# Designing a minibinder for a Neisseriales metal-binding protein

## The starting design

The starting design was a helical minibinder of 81 residues, set against a metal-binding protein from Neisseriales.

Target sequence: MNTPQRLAVIGALIFSGHALAAQGTLYKDPNCGCCTAWAEHLQGKGITLQVEPSRELASVRSRFGVPSDMGACHTARIGGYTFEGHVPADLVQKVLHDKPKNLVGLAVPGMPPGSPGMEGMGKVAYKVYAFDKTGKRFVYAER

Starting binder sequence: QPYDWQRPYVPRFVKIMEAHENDPRFQEFLRENPGVAEAAKEMLRLAKTDPERLLDLLARDEEFRQYYDQLMSFMYQLYKQ

The predicted pose of the binder on its target:
Amino acid sequence: MNTPQRLAVIGALIFSGHALAAQGTLYKDPNCGCCTAWAEHLQGKGITLQVEPSRELASVRSRFGVPSDMGACHTARIGGYTFEGHVPADLVQKVLHDKPKNLVGLAVPGMPPGSPGMEGMGKVAYKVYAFDKTGKRFVYAER
Amino acid sequence: QPYDWQRPYVPRFVKIMEAHENDPRFQEFLRENPGVAEAAKEMLRLAKTDPERLLDLLARDEEFRQYYDQLMSFMYQLYKQ
């Protein structure tokens, strides 16, 4: 009876620290309820955000490469990518999985009713934009 | 345009504002936030009389858009209670 198999299992559990790589920082106004609801949507999908209260989100957006005409009510930094606004968790997870080299992040400009964290006030179709380091953007998904 | 999702929402915005104009919780929020209150009056007026101008202001004027966002964030919290 040898313990090498248990040590290998323990070693694999140590490498399970990979699940903690789905952590990030959320910059939002302290009183933004829909921003908190979006953070809970991500947490339900295994992405944990630490809140950094901010009064100057325009400065945060500039620092993290969000085009000035794509702003929303919060900015998140996760896995080296920027997520502006109410980006659905499945698209956040796709970016973190695929690790696209030419992408700064995704944005949902504003707070479209029916987007994650904006439920209960009707629903509109909205676009999720990808953007690069030069501020060029394209439609990544439609919801 | 990035904020084009707002266009089909304008009629719903009017209905929400009118449904809550006499709600004491909404009135208190506006008293506590006079900038939002002033902007909300203009938003409702434009939504009824000149919705394309409302959409242009929301797209071009970040301060006006921030008041809209504060209003919508409050309404979200009201609906979730």

The binder lay across a surface made mostly of loops. Its N-terminal loop and first helix covered the target's Pro109 to Pro113, while its fifth helix ran from the target's Arg61, past Met111, to Cys34 and Met121.

All structures and effects described here were predicted by a model, and none was checked by experiment. Each variant was built on, and compared with, the best design so far, called the reference. Replacements always refer to the binder.

## The N-terminal segment and the salt bridge

The first variant combined Pro2Ala and Glu62Arg. Pro2 had rested on the target's Pro109, and Glu62 had formed a salt bridge with the target's Arg61. By the model, the variant was much less likely to bind. Ala2 still reached Pro109, but Arg62 only grazed the target's Ala58. Putting a positive charge in place of an arginine's acidic partner was a plausible cause, although losing the rigid proline may also have mattered.

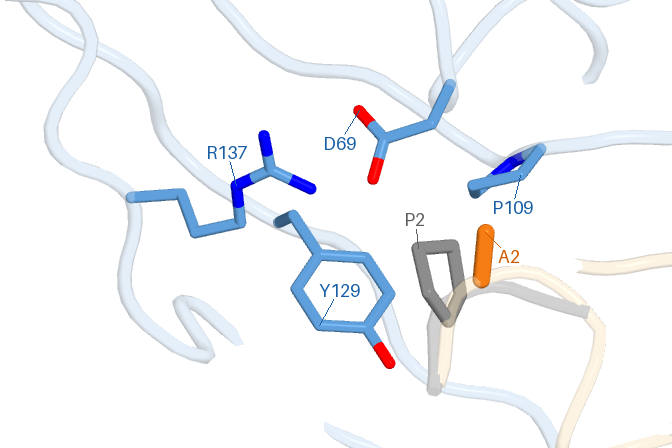
Pro2Ala beside the target's Asp69, Pro109, Tyr129 and Arg137, with the old side chain in gray, the new one in orange and target residues in blue. Dashes in these pictures mark polar contacts in a single prediction; only those that persist from model to model count as bonds in the text.

Tyr3Asp came with Trp5Tyr. Tyr3 had packed against the target's Asp69, Pro109 and Gly110 and hydrogen-bonded to its Gly71 backbone. Trp5 had bonded to the Pro109 backbone and covered the target's Gly110 to Pro113, Val124 and Tyr126. The pair was predicted to be severely damaging. No reliable placement of the binder emerged, perhaps because a short acid and a smaller ring could not cover this largely nonpolar patch.

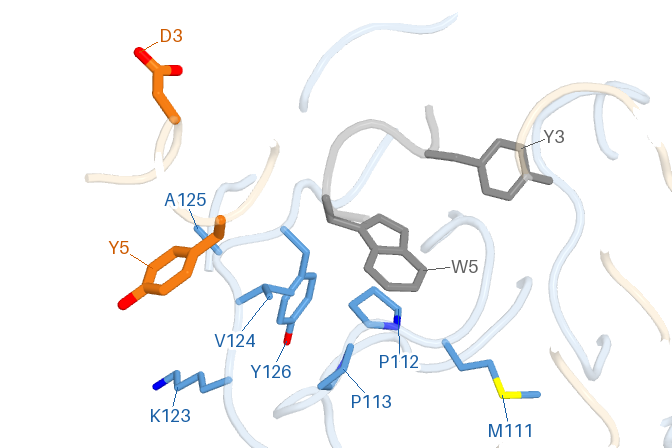
Trp5Tyr and Tyr3Asp, laid onto the reference pose, with the target's Met111 to Pro113 and Lys123 to Tyr126.

## The first and fifth helices

Another variant carried Arg12Glu, Ser73Gly, Gln77Trp and Tyr79Phe. Gln77 had packed on the target's Gly33. The others had only brushed the target: Arg12 at Met121 and Gly122, Ser73 at Asn31 to Cys34, and Tyr79 at Gly120. Predicted binding became far less likely. Phe79 settled on Gly120, but Glu12 and Trp77 found no lasting partner. Glycine may also have weakened the fifth helix.

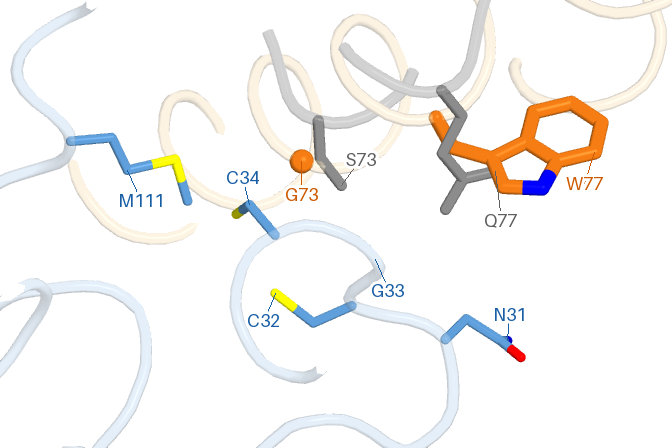
Ser73Gly and Gln77Trp near the target's Asn31 to Cys34 and Met111.

Pro8Ala and Arg12Tyr changed the first helix, where Pro8 lightly touched the target's Val124 and Arg12 its Met121 and Gly122. The model rated this variant less likely to bind. Ala8 kept the faint contact, while Tyr12 made no stable one, suggesting that the ring was a poor substitute for a long, flexible side chain.

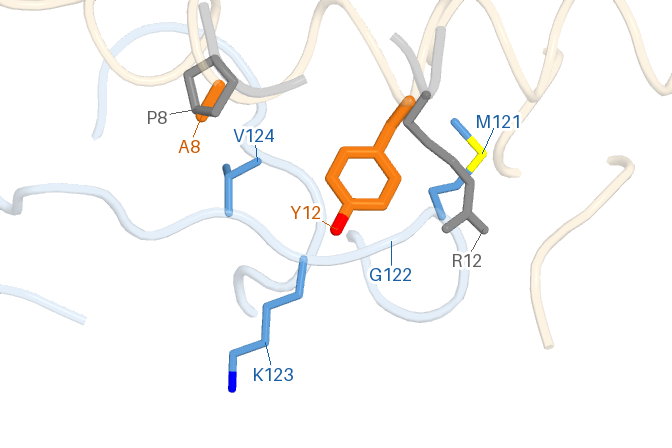
Arg12Tyr and Pro8Ala beside the target's Met121 to Val124.

Gln1Ser was paired with Asp69Asn. Gln1 had skimmed the target's Tyr129, and the binder's Asp69 had packed on the target's Met111. Together they were predicted to be advantageous, and the variant became the reference. Both positions kept their contacts. Elsewhere, Pro2 gained packing on the target's Tyr129 and Tyr79 on its Gly120, while Gln77 bonded to its Asn31 backbone. A neutral amide probably cost less to bury against methionine than a carboxylate, though Ser1 may have contributed.

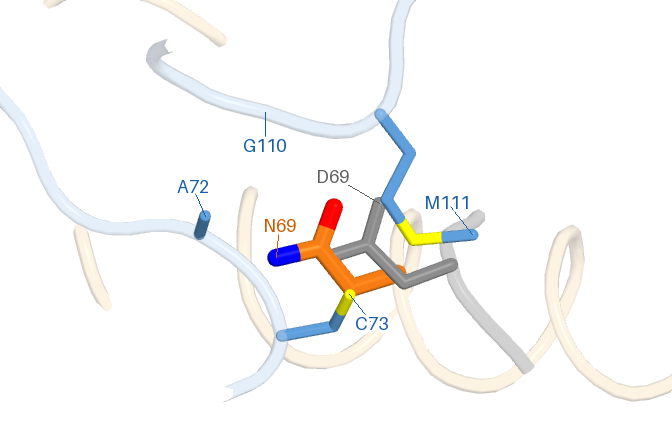
Asp69Asn with the target's Ala72, Cys73, Gly110 and Met111.

## Around the target's Pro109 and Arg61

Pro2Leu, Trp5Tyr, Glu62Gln and Ser73Trp came next. Pro2 had lain on the target's Pro109 and Tyr129, Trp5 had spanned the patch around Pro112, Glu62 had paired with Arg61, and Ser73 had brushed Cys34 and its neighbors. The predicted damage was large. Leu2 and Trp73 added packing, but Tyr5 lost the target's Gly110 and Tyr126 and moved its backbone hydrogen bond from Pro109 to Met111. Gln62 kept only a hydrogen bond to Arg61, leaving the binder's Arg65 near that like charge. These losses apparently outweighed the added bulk.

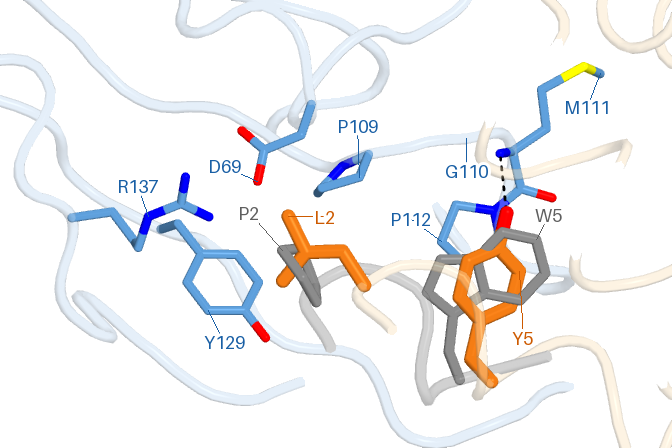
Trp5Tyr and Pro2Leu with the target's Asp69, Pro109 to Pro112, Tyr129 and Arg137.

Arg65Tyr and Gln66Tyr replaced a residue bonded to the target's Ser68 backbone and one that grazed its Arg61. This variant was far less likely to bind, by the model. Tyr65 packed on the target's Ala72 and Gly110, and Tyr66 hydrogen-bonded to its Asp29 and Arg55. However, the binder's Tyr3 and Gln77 lost hydrogen bonds to the target backbone, so accommodating the rings may have disturbed distant contacts.

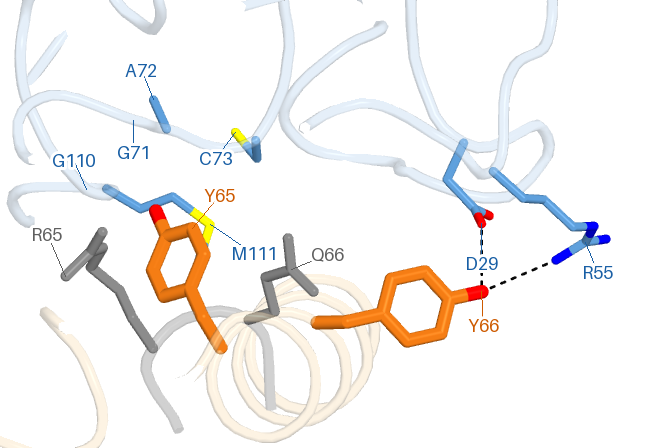
Arg65Tyr and Gln66Tyr among the target's Asp29, Arg55, Gly71 to Cys73, Gly110 and Met111.

Tyr9Phe, Arg12Asp, Glu62Asp and Arg65Met were introduced together. Tyr9 had packed on the target's Pro113 and Val124 and bonded to the Met121 backbone, which Arg12 lay near. Glu62 had held the salt bridge, and Arg65 the bond to Ser68. The set was predicted to be highly damaging. The model could not place the binder with confidence, leaving no contacts to explain the result, though several polar links had been altered at once.

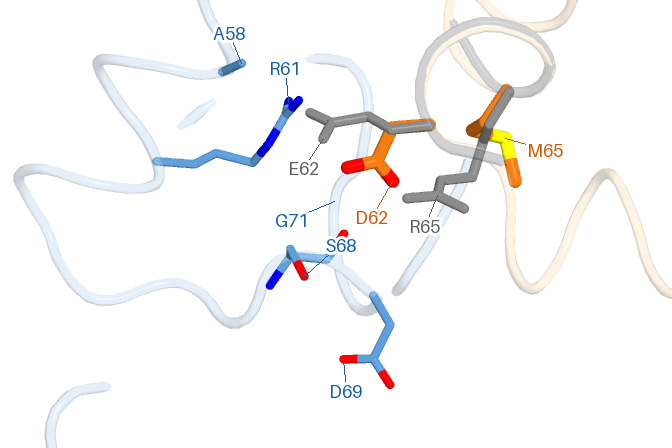
Glu62Asp and Arg65Met, laid onto the reference pose, near the target's Ala58, Arg61, Ser68, Asp69 and Gly71.

Pro2Ile and Arg65Gln changed the proline on the target's Pro109 and Tyr129 and the arginine bonded to its Ser68. Binding was much less likely in the prediction. Ile2 spread onto the target's Asp69 and Met70, while the binder's Tyr3 lost its packing on those residues and on Gly110. Gln65 made no persistent contact. Isoleucine may have crowded its neighbor out.

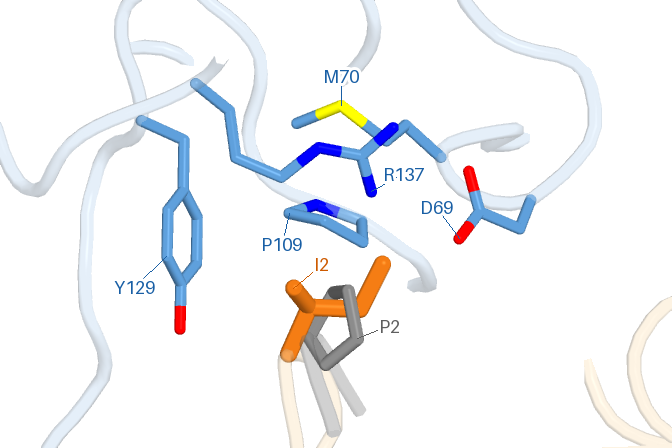
Pro2Ile with the target's Asp69, Met70, Pro109, Tyr129 and Arg137.

## The binder's C-terminal end

Tyr79Phe was combined with Lys80Ser. In the reference, Tyr79 packed on the target's Gly120 and Met121 and bonded to the Gly120 backbone, whereas Lys80 had no regular partner. The model judged the pair damaging. Ser80 reached Gly120, but Phe79 no longer held the target, suggesting that the hydroxyl had helped position the ring.

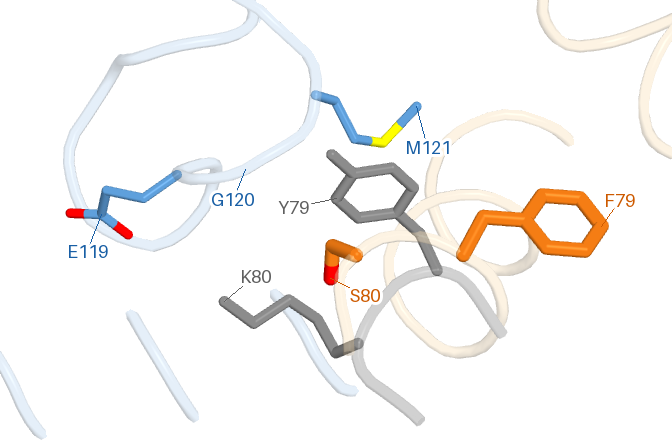
Tyr79Phe and Lys80Ser beside the target's Glu119, Gly120 and Met121.

## The target's Ser68 loop and proline-rich patch

The next variant contained Tyr3Phe, Tyr9Phe, Arg65Gln and Tyr67His. Tyr3 had bonded to the backbone of the target's Asp69 and Gly71, Tyr9 to that of Met121, and Arg65 to that of Ser68. Tyr67 had made no consistent contact. By the model, this variant was more likely to bind, and it became the reference.

Phe3 remained on the target's Pro109 and Gly110, and Phe9 on Pro113. Gln65 now bonded to the backbone of Ser68 and Gly71, and the binder's Asn69 to that of Gly71 and Ala72. Removing the Tyr3 hydroxyl may have freed this loop for the amides. Both Arg65Gln and Tyr9Phe had appeared in poorer variants, so their value could not be judged apart from their companions.

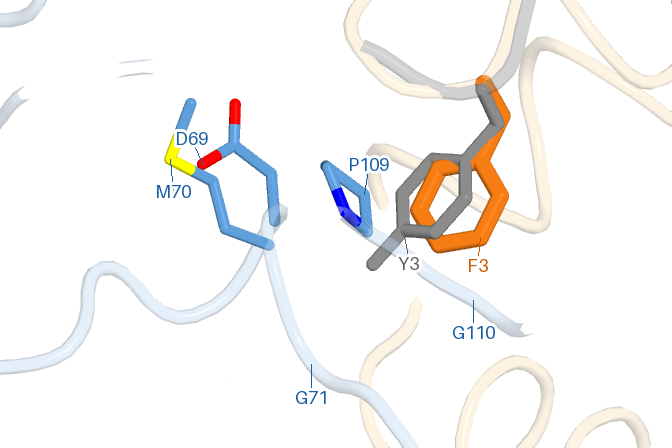
Tyr3Phe with the target's Asp69 to Gly71, Pro109 and Gly110.

Pro2Tyr and Phe3Met followed. Pro2 now lay on the target's Asp69, Met70 and Pro109, and Phe3 on Pro109 and Gly110. The replacements were predicted to be very damaging. Packing persisted and Tyr2 added the target's Tyr129, although Gln65 lost its bond to Ser68. The contacts explained little; greater flexibility in the binder's loop was one possibility.

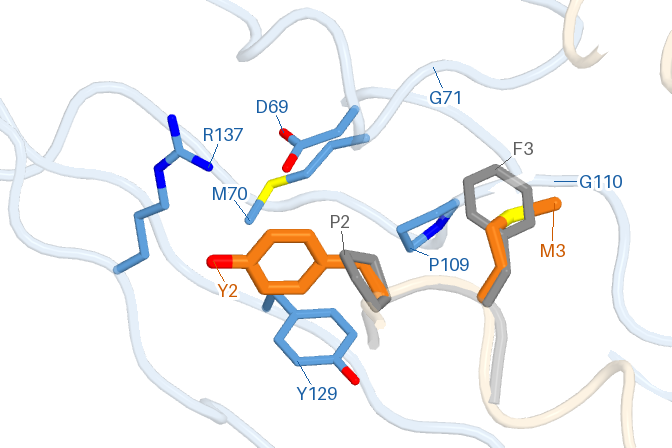
Pro2Tyr and Phe3Met near the target's Asp69 to Gly71, Pro109, Gly110, Tyr129 and Arg137.

Pro8Ala returned with His20Leu. Pro8 had grazed the target's Val124, and His20 had no stable target contact. The pair was predicted to be tolerated, with no clear change, so the reference stayed. Ala8 packed on Val124 and Leu20 engaged nothing. In hindsight, Arg12Tyr seemed the likelier liability in the earlier Pro8Ala variant.

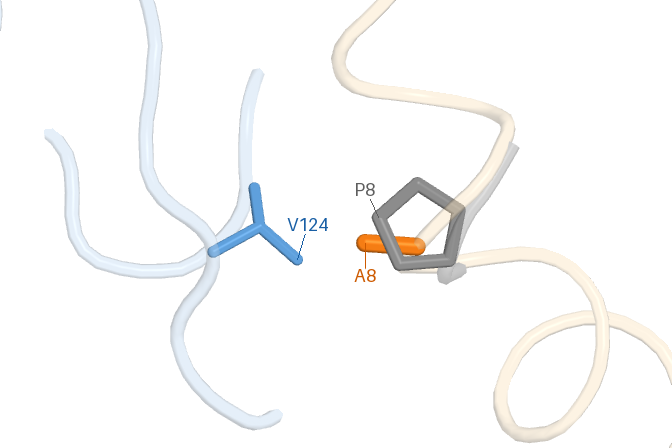
Pro8Ala next to the target's Val124.

Ser1Tyr, Phe3Tyr, Pro8Val and Ser73Asn were then combined. Phe3 had packed on the target's Pro109 and Gly110. Ser1 had lightly touched its Tyr129, Pro8 its Val124, and Ser73 its Cys32 to Cys34 and Met111. The model made binding far less likely. It found no dependable arrangement, so the cause stayed unclear, although the restored hydroxyl at position 3 might have competed with Gln65.

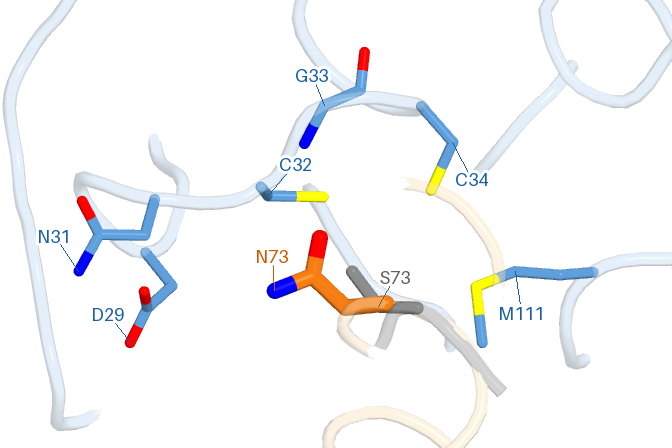
Ser73Asn, laid onto the reference pose, with the target's Asp29, Asn31 to Cys34 and Met111.

## Around the target's methionines and Asp69

Trp5Tyr, Arg53Lys, Asn69Asp and Tyr76Asn formed another variant. Trp5 had covered the proline-rich patch, and Arg53 had no settled contact. Asn69 had bonded to the backbone of the target's Gly71 and Ala72, while Tyr76 had packed on Cys34, Gly117, Met118 and Met121. Heavy damage was predicted. Tyr5 again lost the target's Tyr126 and the Pro109 bond. The binder's Asp69 lost the backbone bonds, as expected of a side chain lacking a donor. Asn76 bonded to the target's Gly117, Glu119 and Gly120 backbone but packed only on Met118, probably a poor trade.

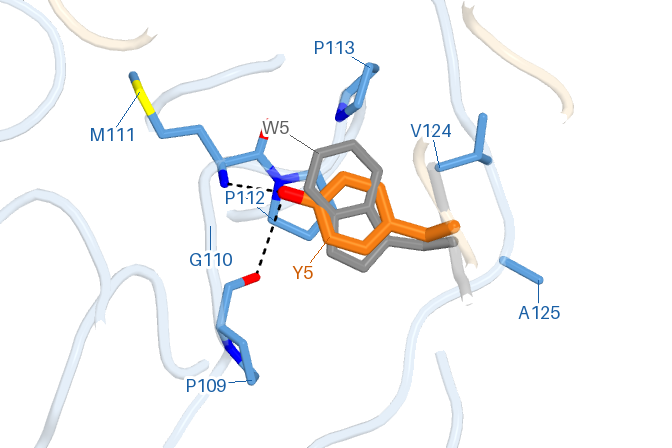
Trp5Tyr against the target's Pro109 to Pro113, Val124 and Ala125.

Ser1Phe, Phe9Leu, Glu62Asp and Lys80Met came together. Ser1 and Lys80 had skimmed the target's Tyr129 and Glu119, respectively. Phe9 had packed on its Pro113, and Glu62 had paired with Arg61 and touched Ser68. The variant was less likely to bind, according to the model. Leu9 added the target's Val124 and Met80 reached Met121, but Asp62 lost the salt bridge, presumably because it was too short.

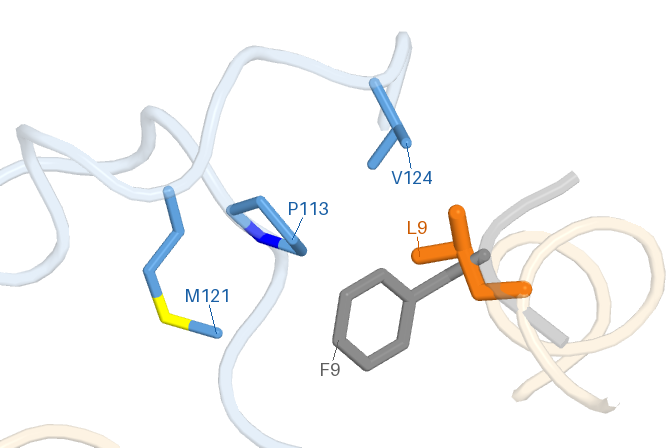
Phe9Leu with the target's Pro113, Met121 and Val124.

His20Leu was paired with Ala59Val. His20 had no steady partner, and Ala59, in the fourth helix, only just reached the target's Asp69. This combination was predicted to be advantageous and was kept. Val59 packed on that aspartate, while the binder's Ile16 gained the target's Met121 and Ser73 its Met111. Leu20 still made no lasting contact and had belonged to a neutral variant earlier, so valine filling a small gap was the likelier explanation, though it was never tried alone.

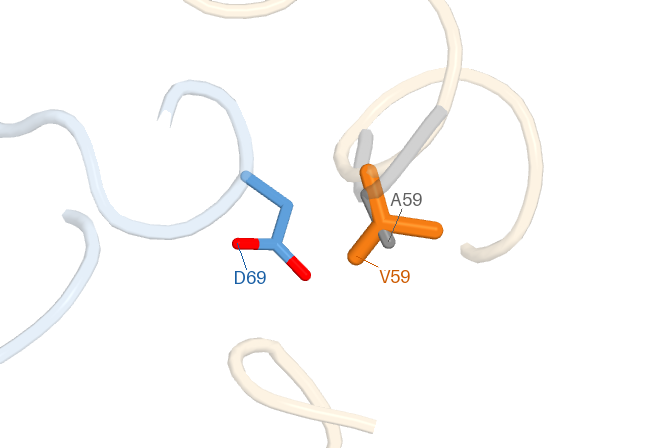
Ala59Val beside the target's Asp69.

## The final interface

That last variant was the best overall. It carried Gln1Ser, Tyr3Phe, Tyr9Phe, His20Leu, Ala59Val, Arg65Gln, Tyr67His and Asp69Asn. By the model, it was far more likely to bind than the starting design, and its interface was predicted with confidence.

Final binder sequence: SPFDWQRPFVPRFVKIMEALENDPRFQEFLRENPGVAEAAKEMLRLAKTDPERLLDLLVRDEEFQQHYNQLMSFMYQLYKQ

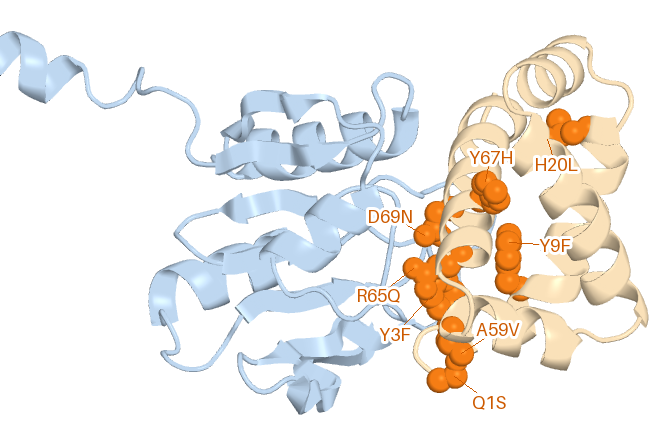
The whole final complex, with the target in pale blue, the binder in pale orange and side chains that differ from the start as orange spheres.

Because replacements always came in groups, the preferences at single positions remained inferences. Over the target's Pro109 to Pro113, the predictions favored a rigid Pro2, a broad Trp5 and nonpolar rings at binder positions 3 and 9. The target's Met121 was met by the binder's Phe9, Arg12, Ile16, Met72 and Tyr76, whose large ring also reached Cys34 and Met118. Along the target's Ser68 to Ala72, the predictions favored neutral amides, Gln65 and Asn69, that could bond to the backbone, with a compact Val59 nearby. The target's Arg61 was best served by Glu62, an acid long enough to reach it.

The predictions disfavored variants that replaced Pro2 or Arg12, shrank Trp5 or Tyr76, removed the Tyr79 hydroxyl, put an acid at binder position 69, or shortened, neutralized or reversed the acid at position 62. Bulky rings at positions 65, 66, 73 and 77 also appeared only in poorer variants, even when they added contacts.